# Fitting a nanobody to a VOC family protein

The target was a protein of the vicinal oxygen chelate (VOC) family from Alphaproteobacteria. Its site spanned strands rich in aromatic and aliphatic side chains, a short helix and the neighboring loops, with charged residues scattered among them.

Target sequence: MESARPHGIFVWNELNTRDIAGAKAFYAATLGWTFEAMPIEGGADYCIIRHGETRVGGIFVLDGPEFDGVPEHWFSYIAVDDVDARAATVAEAGGAVLRPAFDIAGVGRIAIIRDSRGAVSGWITPAM

Starting nanobody sequence: DVQLVESGGGLVQPGGSLRLSCAASGFISSISVMGWFRQAPGKEREFIGGIYIILDYIYYAVSVKGRFTISRDNSKNTLYLQMNSLRPEDTAVYYCAALTVIPMKGGGRKMYWGQGTLVTVSS

A model of the two together, with the target as the first chain:
């Protein structure tokens, strides 16, 4: 038997916001979240959200004029067993593949999917 | 790397229309925003509108809202800018731009630019 891969479950959520300090203050006060900077090449743009010892998501900063007009939003990632195979079924089911699957080293293989009603999520086959 | 090629610029009379195209090639799977900027002589480059691919969401700067329409042909990786009711102040070099971001890491932000296409609106 192949080892089980997570499939059909939410595995990560990203807050997309212009005001990272304000967002941190809000969720710290209301939910008791704490925050951890993730070192990245070119700066620390990414923030890890923690609840206790658990990493529950991240914060992406909508910085720059190219984001003017993009609403503040949460974005979810759903684990799938084989993102290429699952993405291939999307058009027949009434959806669209907005970004074809591609590999991200150390993270997994991700596609961006719009469902039949217009809701968008990321589908990920996680890296081992 | 992402390569962007604009086309469709030219001379048009006030009140006229023009349609710009931007073809994207290369590593397009990492594009999070694809959009249009413009730069008039002596002014800073100005964002005019784009598509946020993560939400499949099209948005516009206030200065052009209602007159300009953005659309995309996913099969050809081409972004369009339909410009209507053109005014002399719309005269500028129009640039296609693409922002790449590494998902779930937030890093690796890189803006790619086309060479621009001139739009001149004059009576």
């Amino acid at each position: 038997m192949e080892s089980a891969r997570p499939h059909g479950i939410f595995v990560w959520n990203e807050l997309n916001t212009r005001d990272i300090a304000g967002a941190k203050a809000f969720y710290a006060a209301t939910l008791g979240w704490t925050f951890e900077a993730m070192p990245i090449e070119g700066g620390a743009d990414y923030c890890i959200i923690r609840h206790g010892e658990t990493r529950v998501g991240g914060i992406f900063v909508l910085d720059g004029p190219e984001f003017d007009g993009v609403p503040e939003h949460w974005f979810s990632y759903i684990a799938v067993d084989d993102v290429d195979a699952r993405a291939a079924t999307v058009a027949e089911a009434g959806g669209a593949v907005l970004r074809p699957a591609f590999d991200i080293a150390g993270v997994g293989r991700i596609a961006i999917i719009r469902d039949s009603r217009g809701a968008v999520s990321g589908w990920i086959t996680p890296a081992m | 790397d992402v390569q962007l090629v604009e086309s469709g610029g030219g001379l048009v009379q006030p009140g006229g229309s023009l349609r710009l195209s931007c073809a994207a090639s290369g590593f397009i799977s990492s594009i999070s925003v694809m959009g249009w900027f413009r730069q008039a002589p002596g002014k800073e480059r100005e964002f005019i509108g784009g598509i946020y691919i993560i939400l499949d969401y099209i948005y516009y700067a206030v200065s052009v809202k209602g007159r300009f329409t953005i659309s995309r042909d996913n099969s050809k990786n081409t972004l369009y800018l339909q410009m209507n009711s053109l005014r002399p102040e719309d005269t500028a070099v129009y640039y296609c731009a693409a922002l790449t971001v590494i998902p779930m890491k937030g890093g690796g932000r890189k803006m790619y630019w086309g060479q621009g296409t001139l739009v001149t609106v004059s009576s």

All structures and binding outcomes here are computer predictions, not measurements. Residues are numbered sequentially along each chain, not by an antibody scheme. Each mutant was built on the best design so far, called the template.

## 1. L55→M and P103→F

Relative to the template, L55→M with P103→F was predicted to bind worse. In CDR2, methionine kept leucine's contacts with target P71 and H73. In CDR3, phenylalanine traded proline's partners, target F102 and I104, for E14 and F60. Losing the rigid proline may have reshaped the loop, though neither substitution was tested alone. Both were dropped.

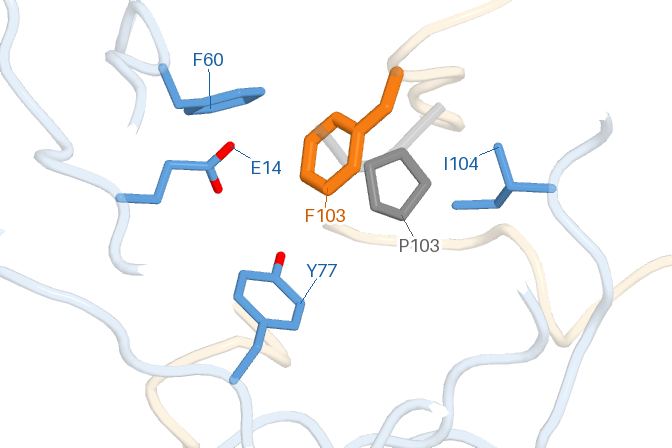
P103→F near target E14, F60, Y77 and I104, with the old binder overlaid on the new pose (old side chain gray, new orange, target residues blue). These views use one predicted model apiece and draw its polar contacts as dashes; the discussion ignores those that don't recur across predictions.

## 2. D56→G

Here D56→G sharply lowered predicted binding and was discarded. The CDR2 aspartate had rested against target L98 and formed a salt bridge with target R114. Without it, the nanobody could not be placed reliably. Glycine removes the charge and loosens the backbone, and either could have contributed.

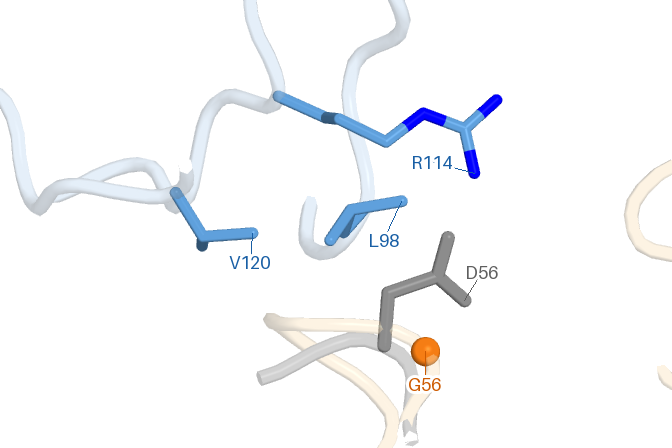
D56→G overlaid on the template's pose, beside target L98, R114 and V120.

## 3. V33→D and L55→H

Introduced into the binder, V33→D and L55→H gave a much weaker predicted affinity. V33 in CDR1 had touched target F67, while L55 had met target P71 and H73. The mutant had no dependable binding geometry and was set aside. Burying aspartate against an aromatic ring was plausibly costly, but histidine may have shared the blame.

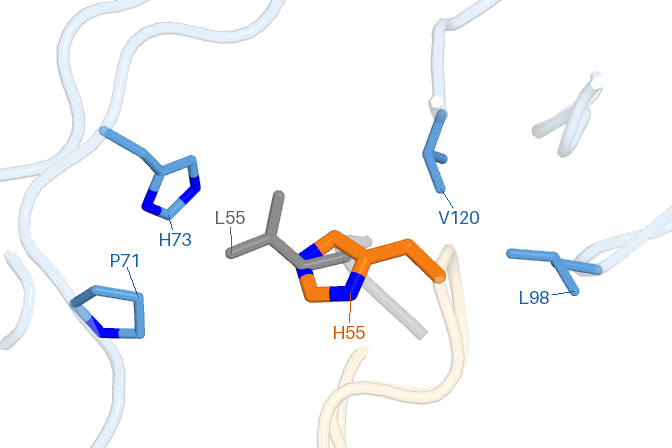
L55→H overlaid on the template's pose, among target P71, H73, L98 and V120.

## 4. Y59→N

In the predictions, Y59→N appeared to compromise binding severely. The CDR2 tyrosine had lain along target E66 through V70 and hydrogen-bonded to the E66 backbone. Asparagine offered only a hydrogen bond to the backbone of target D68. New hydrogen bonds elsewhere apparently could not replace the ring's broad coverage, so tyrosine stayed.

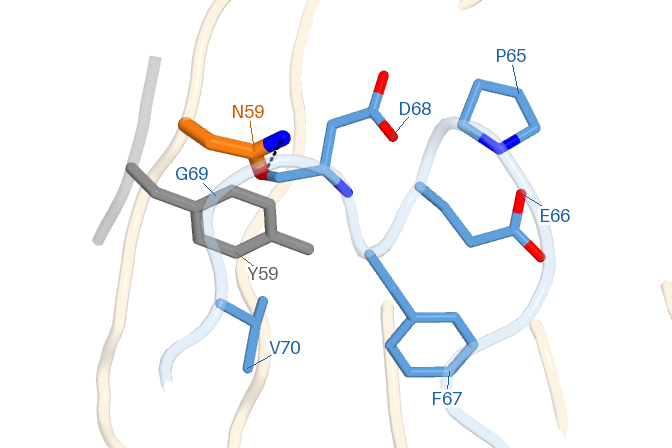
Y59→N beside the target stretch from P65 to V70.

## 5. S32→E and M111→Y

Set against the template, S32→E with M111→Y came out worse in predicted binding. Serine had only grazed target R99, whereas glutamate formed a salt bridge with it. Tyrosine kept methionine's contact with target E66 and added a hydrogen bond. These gains did not explain the decline, although binder M104 lost its backbone hydrogen bond to target E14. Neither substitution was kept.

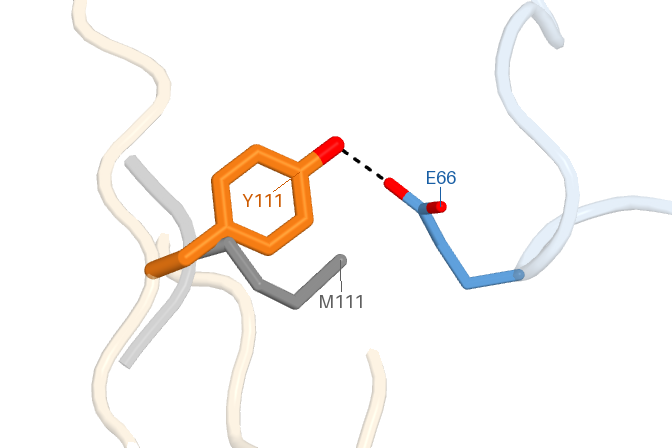
M111→Y next to target E66.

## 6. D56→W and R109→E

Relative to the template, D56→W with R109→E was expected to bind far worse, and no credible complex emerged. Tryptophan removed the charge that had paired with target R114. In CDR3, R109 had leaned on target F60 and hydrogen-bonded to the backbone of target V61, a donor role glutamate cannot fill. Either loss could have mattered, and the template stood.

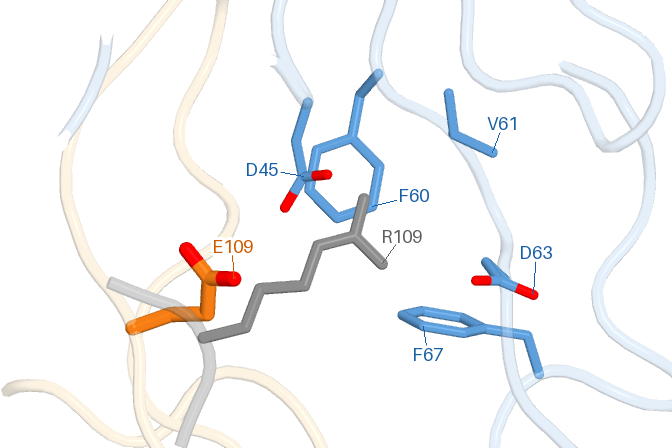
R109→E overlaid on the template's pose, near target D45, F60, V61, D63 and F67.

## 7. V33→Y and L55→N

Here V33→Y and L55→N greatly lowered computed binding, leaving the nanobody's placement uncertain. Tyrosine may have been too bulky for valine's spot beside target F67, while asparagine offered less nonpolar surface than leucine to target P71 and H73. The pair was dropped.

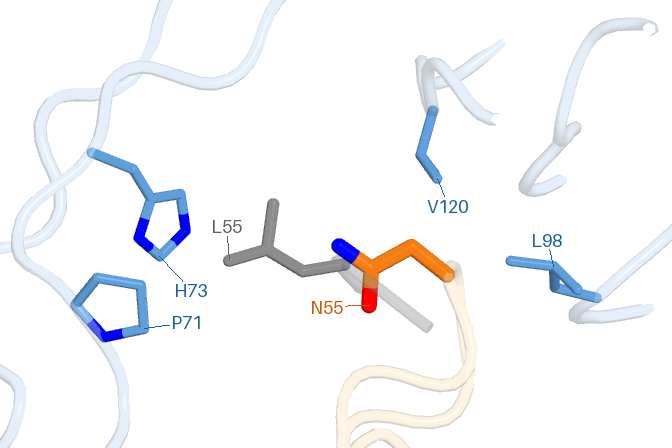
L55→N overlaid on the template's pose, among target P71, H73, L98 and V120.

## 8. Y59→L

Introduced alone, Y59→L gave a severely compromised predicted affinity and no trustworthy bound structure. Leucine lacks both the flat ring and the hydroxyl that tyrosine had presented to target E66 through V70. Together with the asparagine mutant, this suggested that neither polarity nor hydrophobicity alone sufficed. Tyrosine remained.

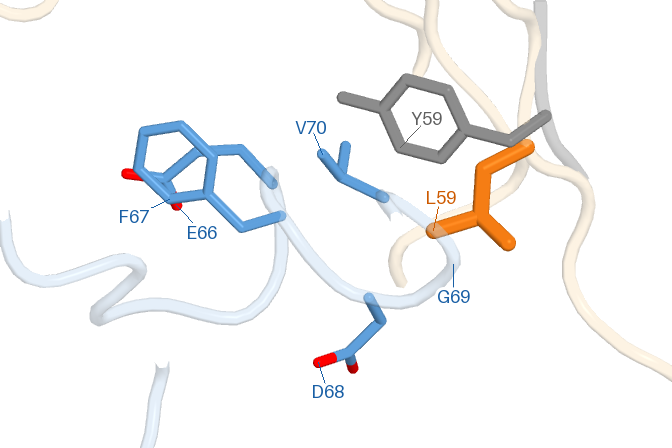
Y59→L overlaid on the template's pose, along target E66 through V70.

## 9. K105→F and R109→F

As modelled, K105→F with R109→F appeared to weaken binding greatly and was rejected. These CDR3 residues had contacted target V107 and F60, respectively, and hydrogen-bonded to the target backbone at A105 and V61. Phenylalanine side chains cannot make such bonds, a plausible explanation, though the mutant's pose was too uncertain to check.

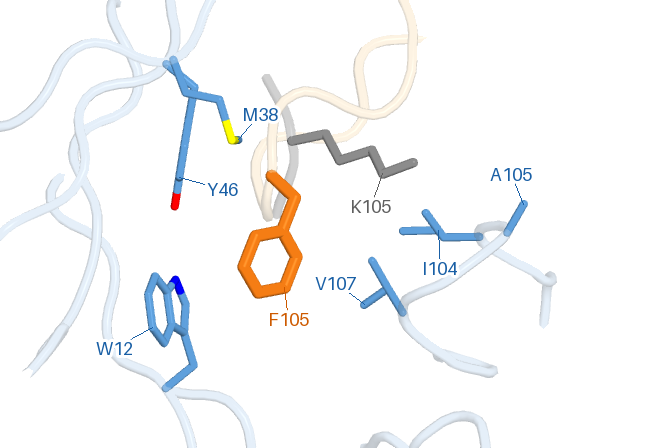
K105→F near target W12, M38, Y46, I104, A105 and V107.

## 10. V33→I and G108→V

Set against the template, V33→I with G108→V came out better in predicted binding. Isoleucine kept valine's contact with target F67 and also reached E66. Glycine had only brushed target E41, whereas V108 settled against target I40. Modest additions of nonpolar surface may have improved the fit at either position. Both substitutions entered the template.

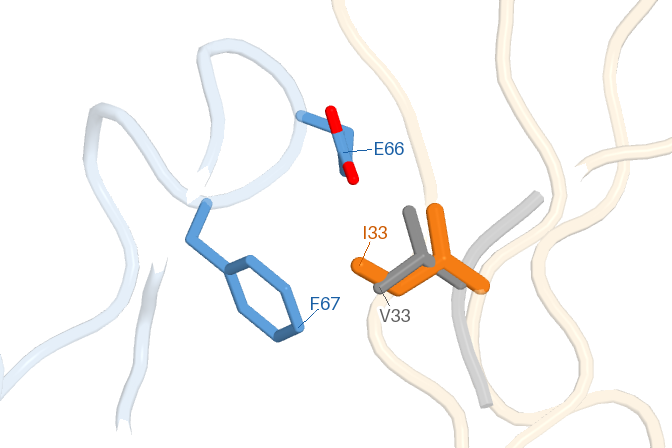
V33→I beside target E66 and F67.

## 11. S32→R and G106→N

Relative to this new template, S32→R with G106→N was predicted to bind better. Serine's hydrogen bond to target R99, present in the template, was lost, and arginine only skimmed target E14, N16, F60 and Y77. Position 106 stayed at the margins, shifting from target Y46 and F60 toward I40 and Y46.

The benefit may have been indirect, since binder I28 gained a backbone hydrogen bond to target R99 and binder Y52 a hydrogen bond to target H73. Both substitutions were carried forward.

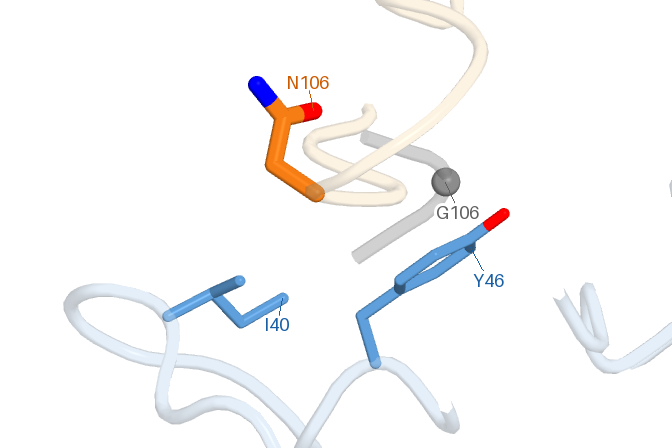
G106→N near target I40 and Y46, with the old binder overlaid on the new pose.

## 12. L99→K and M104→A

Here L99→K and M104→A lowered predicted binding. Lysine exchanged leucine's contact with target F67 for a salt bridge to E66. Methionine had nestled among target W12, Y77, V107 and I124, whereas alanine made only glancing contacts. Emptying that hydrophobic pocket probably outweighed the new charge pair, though the two effects were not separated. Neither substitution was retained.

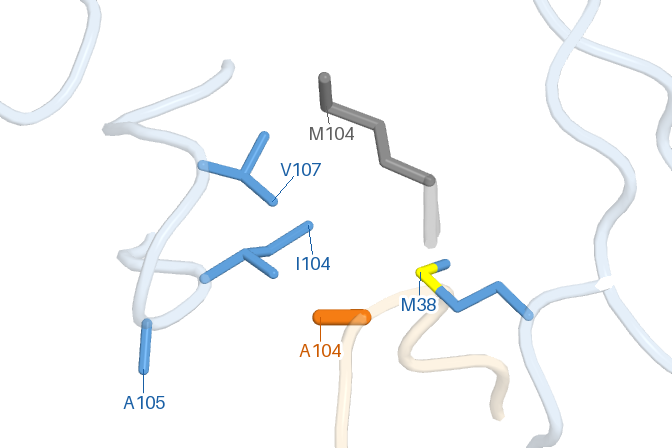
M104→A near target M38, I104, A105 and V107, with the old binder overlaid on the new pose.

## 13. I54→L

Introduced into CDR2, I54→L gave an improved predicted affinity and joined the template. Leucine kept the contact with target F75 but swapped I112 for H73, while binder I31 gained contact with target R99. The two side chains are the same size, so leucine's branching probably suited these aromatic neighbors better.

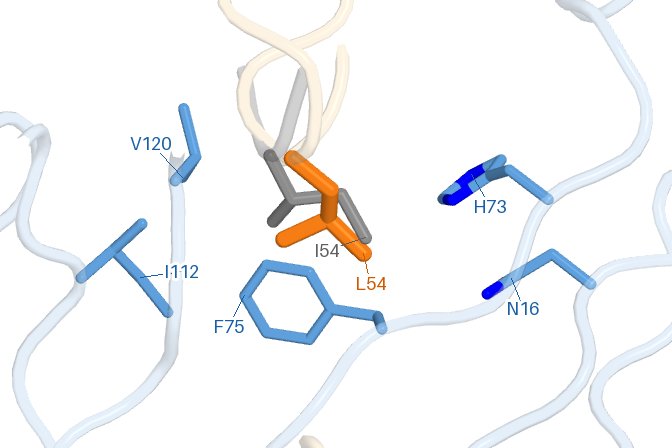
I54→L among target N16, H73, F75, I112 and V120.

## 14. N106→G

In the predictions, N106→G appeared to be neutral, and the template kept asparagine. Both residues made only faint contact with target I40 and Y46. Because this reversed half of mutant 11 at no clear cost, S32→R was the likelier source of that earlier gain.

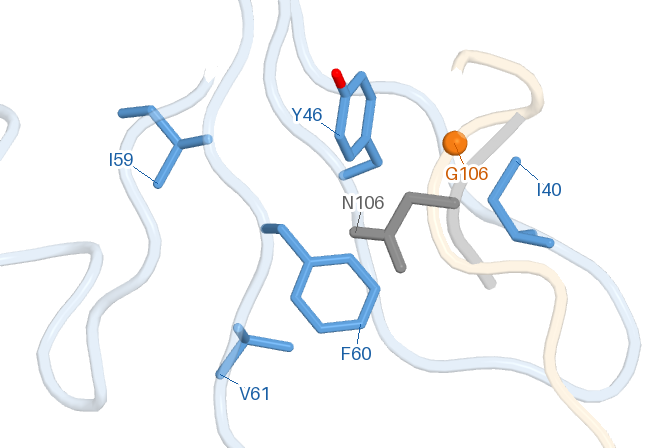
N106→G near target I40, Y46, I59, F60 and V61.

## 15. I33→L and R109→F

Set against the template, I33→L with R109→F came out far worse in predicted binding and was discarded. Leucine preserved the contacts with target E66 and F67. Phenylalanine lost arginine's hold on target F60 and the V61 backbone and found no stable partner. That pointed to position 109, although it was never changed alone.

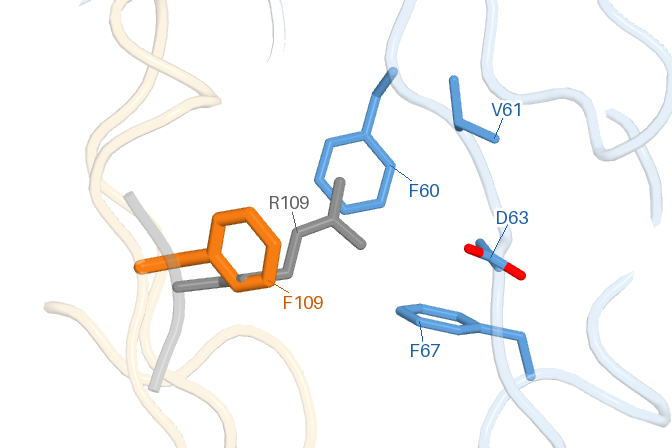
R109→F near target F60, V61, D63 and F67.

## The resulting design

The best design overall was mutant 13, carrying S32→R, V33→I, I54→L, G106→N and G108→V. It was predicted to bind far better than the starting nanobody, with a confidently modelled interface.

Final sequence: DVQLVESGGGLVQPGGSLRLSCAASGFISSIRIMGWFRQAPGKEREFIGGIYILLDYIYYAVSVKGRFTISRDNSKNTLYLQMNSLRPEDTAVYYCAALTVIPMKNGVRKMYWGQGTLVTVSS

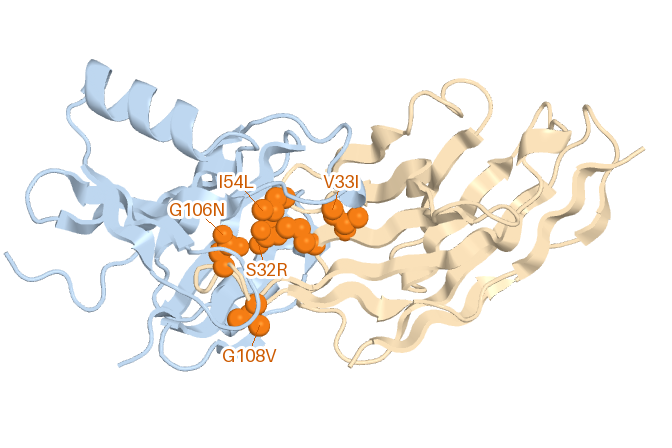
The final complex, with the target pale blue, the binder pale orange and side chains that differ from the start as orange spheres.

## What this target wants from a binder

The clearest evidence came from single substitutions in CDR2. The predictions favored aspartate at binder position 56 opposite target R114, tyrosine at 59 along the target's E66 to V70 stretch, and leucine over isoleucine at 54 against target H73 and F75.

Paired substitutions gave more tentative preferences. In CDR1, these were arginine at 32 and isoleucine at 33, the latter beside target F67. CDR2 did best with leucine at 55. In CDR3, the predictions favored leucine at 99, proline at 103, methionine filling the hydrophobic pocket at 104, valine at 108, and arginine at 109 reaching the backbone of target V61. Position 106 accepted either glycine or asparagine.

The predictions argued against charge or aromatic bulk at binder position 33, polar residues at 55, shortening M104, and replacing K105 or R109 with phenylalanine. A new salt bridge was no guarantee of progress: the favored designs kept the polar anchors at 56, 59 and 109 and refined the fit around them.